A nanobody against a Bradyrhizobium carboxylesterase family protein

The target was a carboxylesterase family protein from Bradyrhizobium: MAGGAEDMGAIVQWVAENIALRGGDPKRIFLMGQSAGALHVASYVAHGEFHKVKGGGLAGAIMVSGIYDLTASPAGDAELAYYGSDPSRYAERSSLQGLVASPIPFLITAAELDPPRFVEQFELMKQASCKRPSGCARSFMLSQHSHMSEVYAINTPDTRLTDEILEFVKSVK

The starting nanobody, numbered sequentially along its chain, was: QVQLVESGGGLVQAEGSLRLSCLVSGDTSDYIYMGWYRQAPGKQREFVARILFNGNISYADSVRGRFTISKDNSKKTLYLQMGSLQPEDTAVYYCRLVGLGTYWGQGTQVTVSS

In silico complex, binder last:
């Protein structure tokens, strides 16, 4: 349900209120998530009811292999267990419309060898993001990677994901 | 608000064809995509096809190559051309619009007899 996104709201609020005392910049908070974590990041960005800081408190969001529109693809047994058994709620639990409407910049990515549903969701969100007033979101597909290897490559000689993340962060003022 | 009215369903023999229509009324300036879903007896509503505001089209694997989604902006109508129909395609077909809100039509019954 909304537990992960509510937790993110509390964490973002704490960071926004406290990070300057620790030498950080409260105007440069980013959230990143992969797989289930990307779902929660997307939900946080898309749904203002989770925001404890006005506007959400983020300079940007990074969503790796996320699910954005729960109604866009057939639900399997694993997805029913993860998202709940009542498909009539899937539209309201989806993040697609809120991500299109949000002023928060975001980066989306997926692995070429992800299960097909993640690749389909990436393509849907990539295309839908071009409806945003700011234009298409930054996006890229990690070639020759899978659902797991895309994050296991972090801090190895394969720097493609890290480079794209850092480039995104630098692009946000 | 947005209203969606489906038509064109009916009874058809296997290997036959039908064209479903969805008349769209109201303010659709903010739509992200339109699409078709279906619900067979005792099953969950499932995705069939969609077309995004920029023309990008996607199909469920079970209908790829047999069904074609299209729209006619001048008639404010979304279409689903269904060919090579099989009994498994029997369902209520729903038109959907996703934009600022999410809107569904009332559905139209398609029955494919063997």
């Amino acid at each position: 349900m909304a537990g992960g996104a509510e937790d993110m709201g509390a964490i973002v609020q704490w960071v926004a209120e406290n990070i300057a005392l620790r030498g950080g910049d409260p105007k440069r908070i980013f959230l990143m998530g992969q797989s289930a974590g990307a779902l929660h990041v997307a939900s946080y960005v898309a749904h203002g009811e989770f925001h404890k800081v006005k506007g959400g408190g983020l300079a940007g969001a990074i969503m790796v292999s996320g699910i954005y529109d729960l109604t866009a693809s057939p639900a399997g047994d694993a997805e029913l267990a993860y998202y709940g058994s009542d498909p009539s709620r899937y539209a309201e639990r989806s993040s697609l419309q809120g991500l299109v409407a949000s002023p928060i910049p975001f980066l989306i990515t997926a692995a070429e060898l992800d299960p097909p549903r993640f690749v389909e969701q990436f393509e849907l969100m990539k295309q839908a993001s071009c409806k945003r007033p700011s234009g298409c979101a930054r996006s890229f597909m990690l070639s020759q990677h899978s659902h797991m290897s895309e994050v296991y490559a972090i801090n190895t000689p394969d720097t493609r994901l890290t480079d794209e993340i850092l480039e995104f962060v630098k692009s946000v003022k | 608000q947005v209203q969606l009215v489906e038509s064109g369903g009916g009874l058809v023999q296997a290997e036959g064809s039908l064209r479903l229509s969805c008349l769209v009324s109201g303010d659709t300036s903010d739509y992200i995509y339109m699409g078709w879903y279906r619900q067979a007896p005792g099953k969950q509503r499932e995705f069939v096809a969609r077309i995004l505001f920029n023309g990008n089209i996607s199909y469920a694997d079970s209908v790829r190559g047999r069904f074609t989604i299209s729209k006619d902006n001048s008639k404010k109508t979304l279409y689903l051309q269904m060919g090579s129909l099989q009994p498994e395609d029997t369902a209520v077909y729903y038109c959907r619009l996703v934009g600022l809100g999410t809107y569904w039509g009332q559905g139209t019954q398609v029955t494919v007899s063997s």

All structures and effects on binding were computed, not measured.

The first candidate, Leu100Lys in CDR3, was predicted to be a stronger binder than the starting design and became the parent for further mutations. The leucine had only grazed target Gln97, and the lysine made no lasting contact, although binder Asn56 now rested against target Gln127. Removing an underused hydrophobic side chain may have helped, but the contacts did not establish a cause.

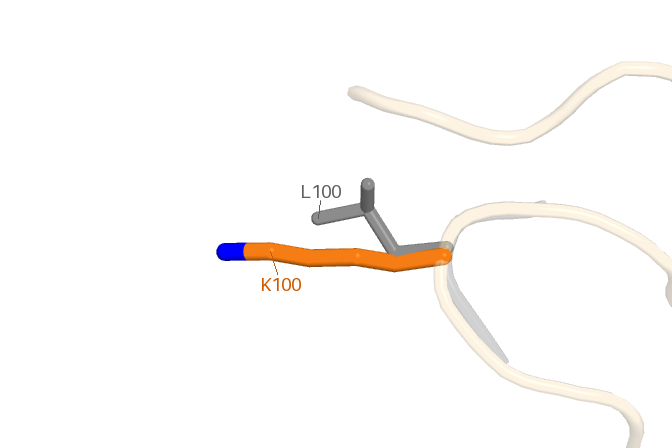
Leu100Lys, with the old side chain gray and the new one orange; target residues, blue in close-ups, are too distant to appear here. Throughout, dashed lines are the polar contacts of just the one model drawn; only those that persist from model to model count as bonds in the text.

With Ile57Thr in CDR2, the modelled interaction was essentially unaffected, and the parent was kept. Neither side chain steadily engaged the target.

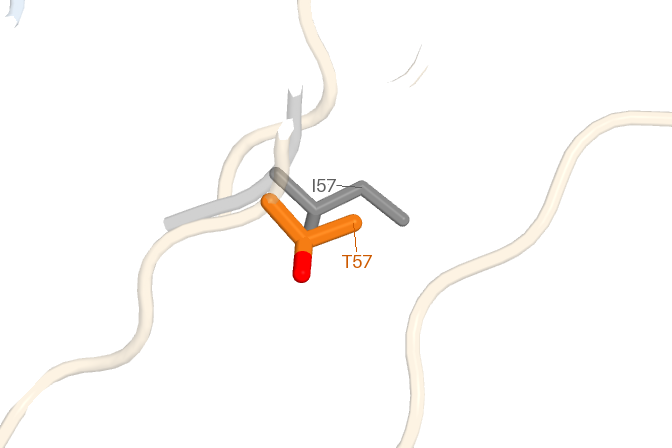
Ile57Thr, with no target residue near enough to draw.

Under Tyr33Ile in CDR1, the predicted interface became far weaker, and the mutation was dropped. Isoleucine still lay against target Leu96 and Leu124 but could not replace the tyrosine's hydrogen bond to target Asp69. Binder Arg96 also lost its packing against target Thr71. Hydrophobic contact alone seemed insufficient where tyrosine could both cover leucines and reach a carboxylate.

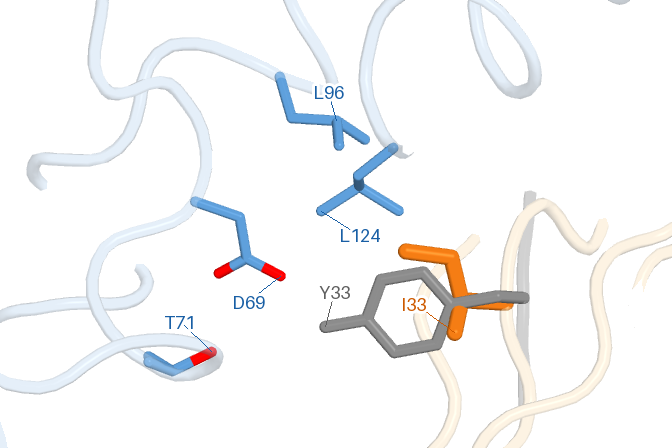
Tyr33Ile with target Asp69, Thr71, Leu96 and Leu124.

The Thr102His candidate, altered in CDR3, was predicted to bind much like the parent and was not retained. Like threonine, histidine touched target Ala91 and hydrogen-bonded to target Gln97. Its extra packing against that glutamine brought no evident benefit.

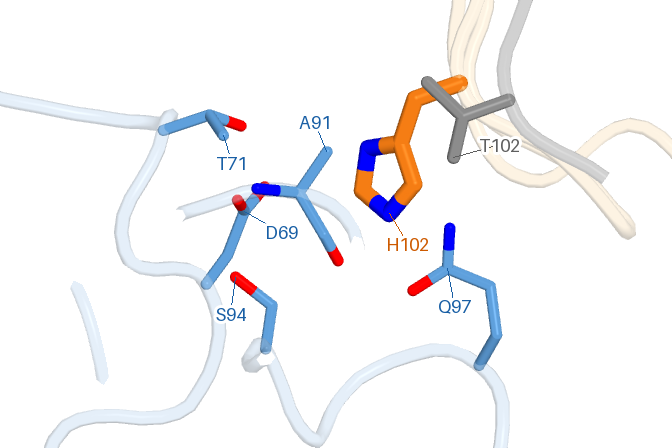
Thr102His with nearby target residues, including Ala91 and Gln97.

With Arg50Ala in CDR2, the computed interaction was strongly disfavoured, so arginine stayed. Its long side chain had lain against target Leu124, a contact that alanine's methyl group would probably struggle to make. The candidate could not be placed reliably on the target, which left its contacts unknown.

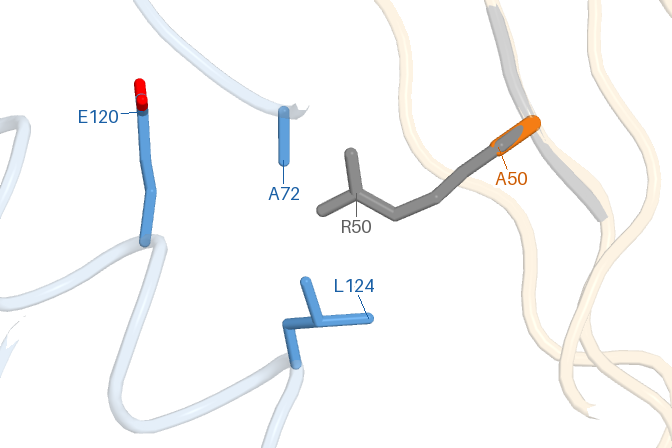
Arg50Ala, overlaid on the parent's pose, with target Ala72, Glu120 and Leu124.

Thr102Ile weakened the modelled interface and was set aside. Isoleucine touched target Ala91 and Gln97 but offered no hydrogen bond to the glutamine. Since threonine and histidine both made that bond and fared alike, a polar group appeared to matter more than shape here.

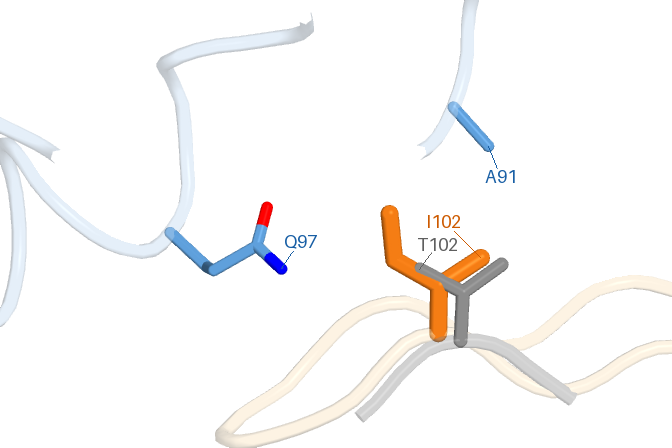
Thr102Ile with target Ala91 and Gln97.

The Ile32Val candidate, in CDR1, was about equal to the parent in predicted binding and was not adopted. On the target, the smaller valine kept Val100 and Ala128, gave up Leu96 and Gln97, and picked up Lys131. Elsewhere, binder Tyr37 and Asn56 gained hydrogen bonds while binder Tyr33 and Thr102 lost contacts, so the changes may have offset each other.

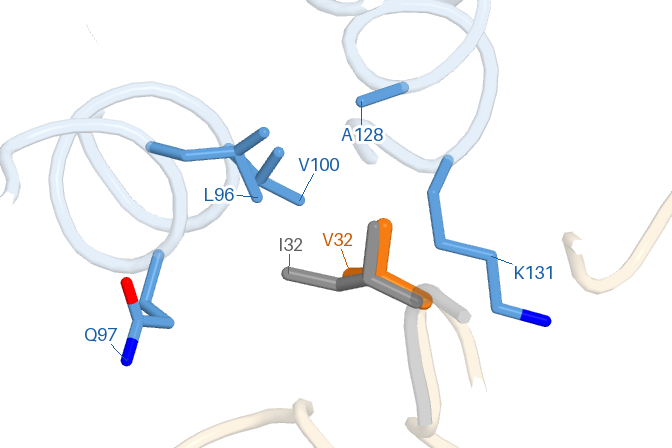
Ile32Val with target Leu96, Gln97, Val100, Ala128 and Lys131.

With Leu52Phe in CDR2, interaction with the target was predicted to be favoured, and this candidate became the parent. Leucine had touched target Leu124 and Gln127, whereas phenylalanine lay against Gln127 and Ala128 of the same helical stretch. The hydrogen bond to target Gln127 passed from binder Asn54 to Asn56, the backbone of binder Gly99 bonded to target Gln97, and binder Gln44 met target Pro74. Binder Tyr33 and Val98 lost some packing. The broad ring may have seated the binder better, although its own contribution could not be separated from these shifts.

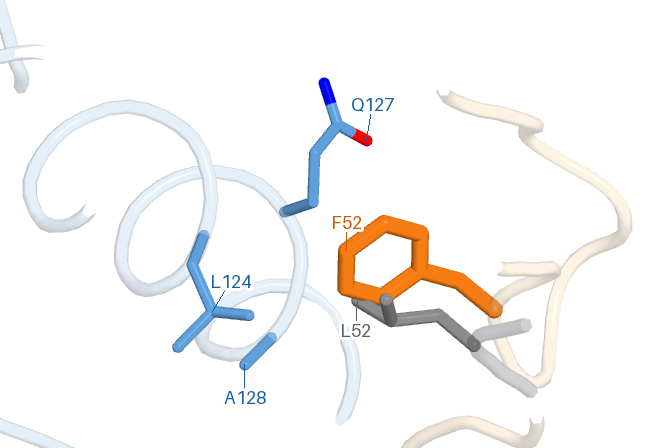
Leu52Phe with target Leu124, Gln127 and Ala128.

Under Asp30Glu in CDR1, the computed interface became neither stronger nor weaker, and aspartate remained. Both acids merely brushed target Lys131, and the longer one formed no salt bridge.

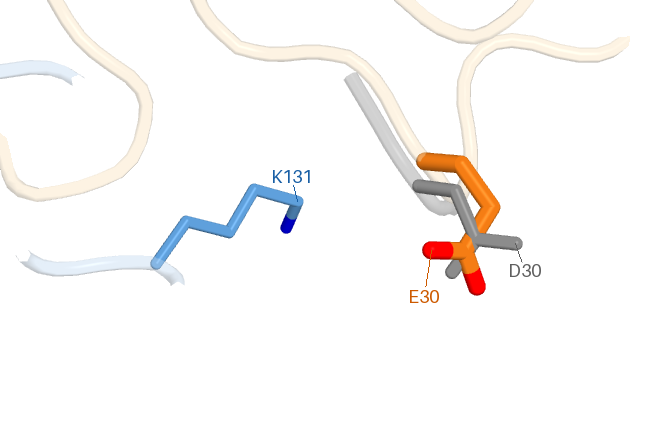
Asp30Glu with target Lys131.

The Gly99Ser candidate, in CDR3, was expected to bind about as well as the parent and was not carried forward. The hydrogen bond to target Gln97 came from the backbone and survived the addition of a small side chain.

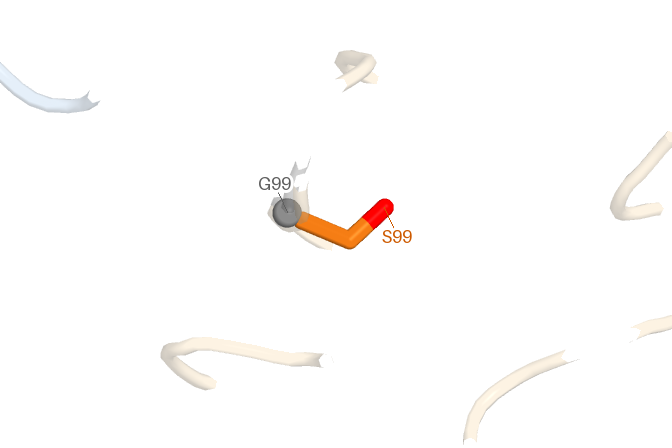
Gly99Ser, with no target residue close enough to be shown.

Asn56His in CDR2 left the predicted interaction largely unaffected, and the parent stood. Histidine stayed against target Gln127 but lost the hydrogen bond to it, while binder Phe52 gained contact with target Leu124. Either the bond contributed little or the new packing compensated.

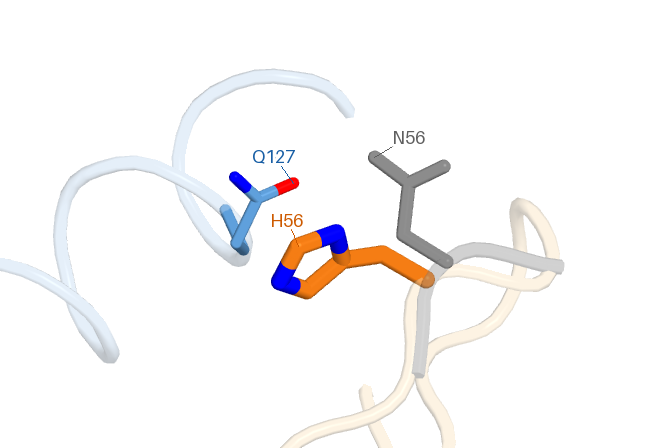
Asn56His with target Gln127.

Under Tyr33His, the modelled interface became weaker, and tyrosine was retained. Histidine preserved the contact with target Leu124 but not the hydrogen bond to target Asp69. Binder Gly99 also lost its bond to target Gln97, although binder Phe52 reached target Leu124. The shorter ring probably could not span the distance to the carboxylate, and both replacements at position 33 thus pointed to the value of the tyrosine hydroxyl.

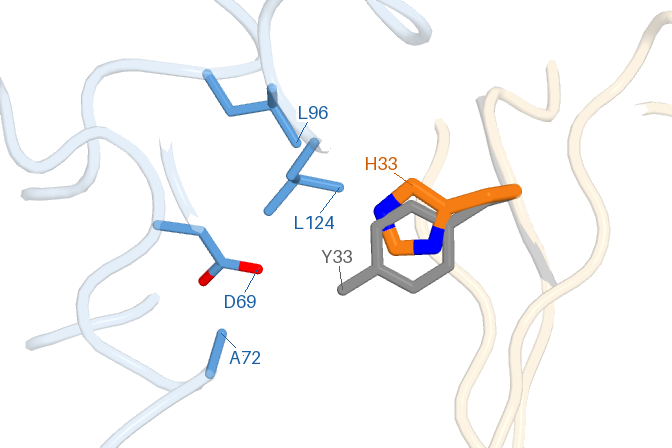
Tyr33His with target Asp69, Ala72, Leu96 and Leu124.

The Asn56Ser candidate differed little from the parent in predicted binding and was not kept. Serine held the hydrogen bond to target Gln127 but lost the packing, the reverse of histidine, and binder Phe52 again touched target Leu124. Neither contact at position 56 seemed indispensable on its own.

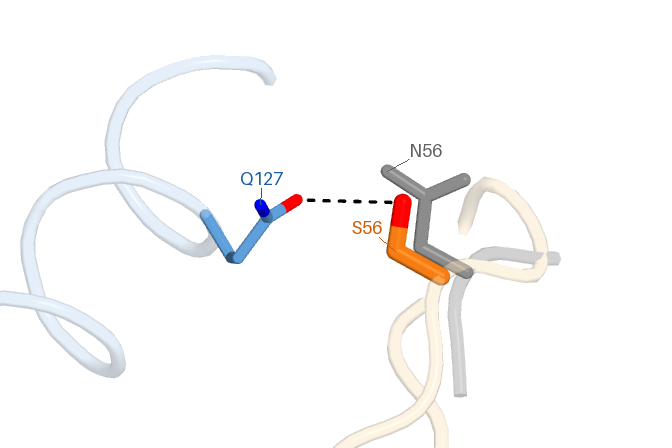
Asn56Ser with target Gln127.

With Arg96Lys in CDR3, the computed interaction was favoured, giving a new parent. Arginine had formed a salt bridge with target Asp69 and had both packed against and hydrogen-bonded to target Thr71. Lysine gave up the bridge and the packing, and bonded to the backbone and side chain of that threonine, while binder Phe52 gained target Leu124. The bulky guanidinium group may have fitted awkwardly beside this target loop despite its complementary charge.

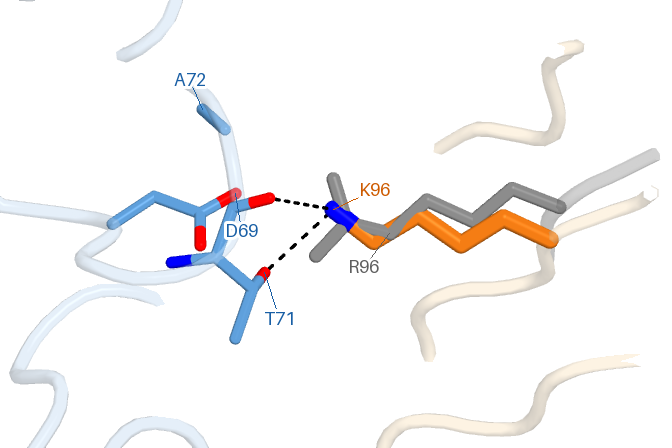
Arg96Lys with target Asp69, Thr71 and Ala72.

The Phe53Arg candidate, in CDR2, was predicted to be a far weaker binder than the parent and was discarded. Phenylalanine had rested on target Cys130 and Lys131, and no dependable binding geometry emerged with arginine. Losing the nonpolar ring and bringing a positive charge near a lysine were both plausible causes.

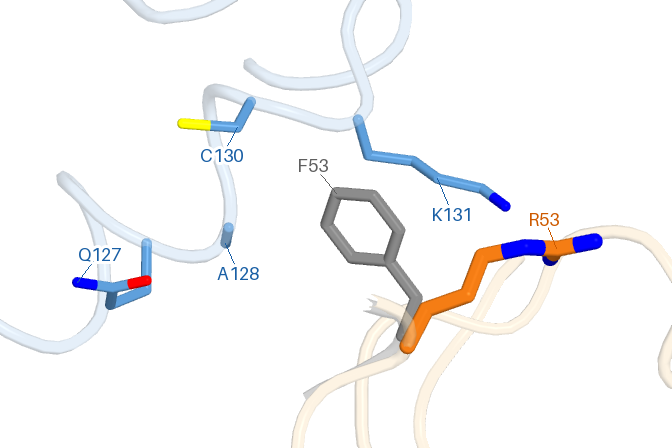
Phe53Arg, overlaid on the parent's pose, with target Gln127, Ala128, Cys130 and Lys131.

With Lys100Asn, the modelled interaction was practically unaffected, and lysine stayed. Both residues only skimmed target Gln97. The earlier gain at this position therefore seemed to owe more to replacing leucine with a polar residue than to adding a charge.

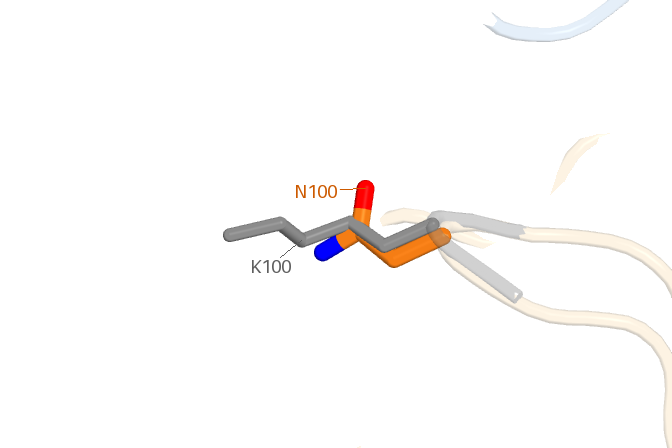
Lys100Asn, with no target residue within drawing range.

Gly101Ser in CDR3 made the predicted interface neither stronger nor weaker and was not taken up. Serine, like glycine, made only glancing contact with target Gln97, and its hydroxyl found no partner on the target.

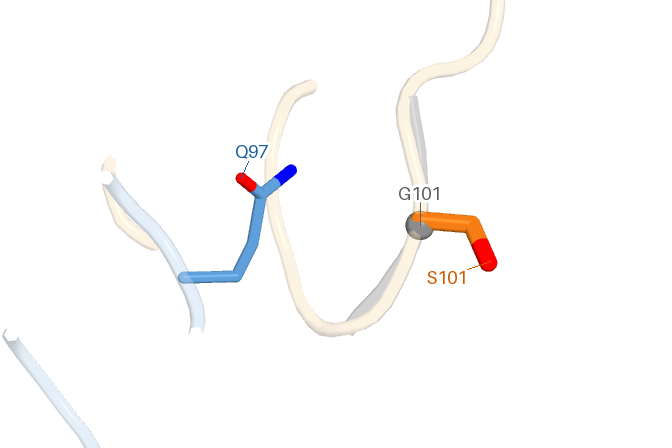
Gly101Ser with target Gln97.

The Lys96Asn candidate was computed to bind about as well as the parent, which was kept. The shorter, neutral asparagine lost the hydrogen bonds to target Thr71 and had no persistent contact. This suggested that the gain from Arg96Lys had come from removing arginine more than from the bonds that lysine made.

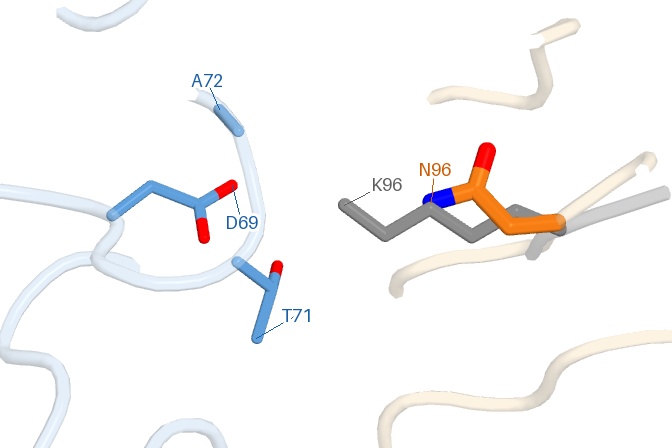
Lys96Asn with target Asp69, Thr71 and Ala72.

The best design overall was Leu52Phe/Arg96Lys/Leu100Lys. It had a confidently modelled interface and was predicted to bind far better than the starting nanobody.

Its sequence was: QVQLVESGGGLVQAEGSLRLSCLVSGDTSDYIYMGWYRQAPGKQREFVARIFFNGNISYADSVRGRFTISKDNSKKTLYLQMGSLQPEDTAVYYCKLVGKGTYWGQGTQVTVSS

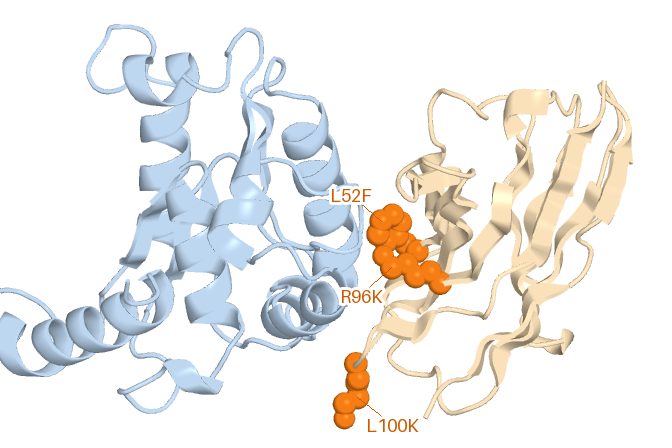
The final complex, with the target pale blue, the binder pale orange and the side chains of Leu52Phe/Arg96Lys/Leu100Lys as orange spheres.

For this target, the predictions favoured a binder built around Tyr33, Arg50 and Phe53. Position 33 called for a ring that could cover target Leu124 while hydrogen-bonding to target Asp69, position 50 for a long side chain against the same leucine, and position 53 for a nonpolar ring on target Cys130 and Lys131. The last two preferences each rested on a single replacement. Phenylalanine was preferred to leucine at binder position 52, along the target helix, and position 102 did best with a hydrogen-bonding partner for target Gln97.

Lysine and asparagine served about equally at binder positions 96 and 100, and the mutations tried at 30, 32, 56, 57, 99 and 101 made little predicted difference. The predictions argued against losing the hydrogen bonds at 33 and 102, truncating 50 to alanine, placing arginine at 53 or 96, and leaving leucine at 100.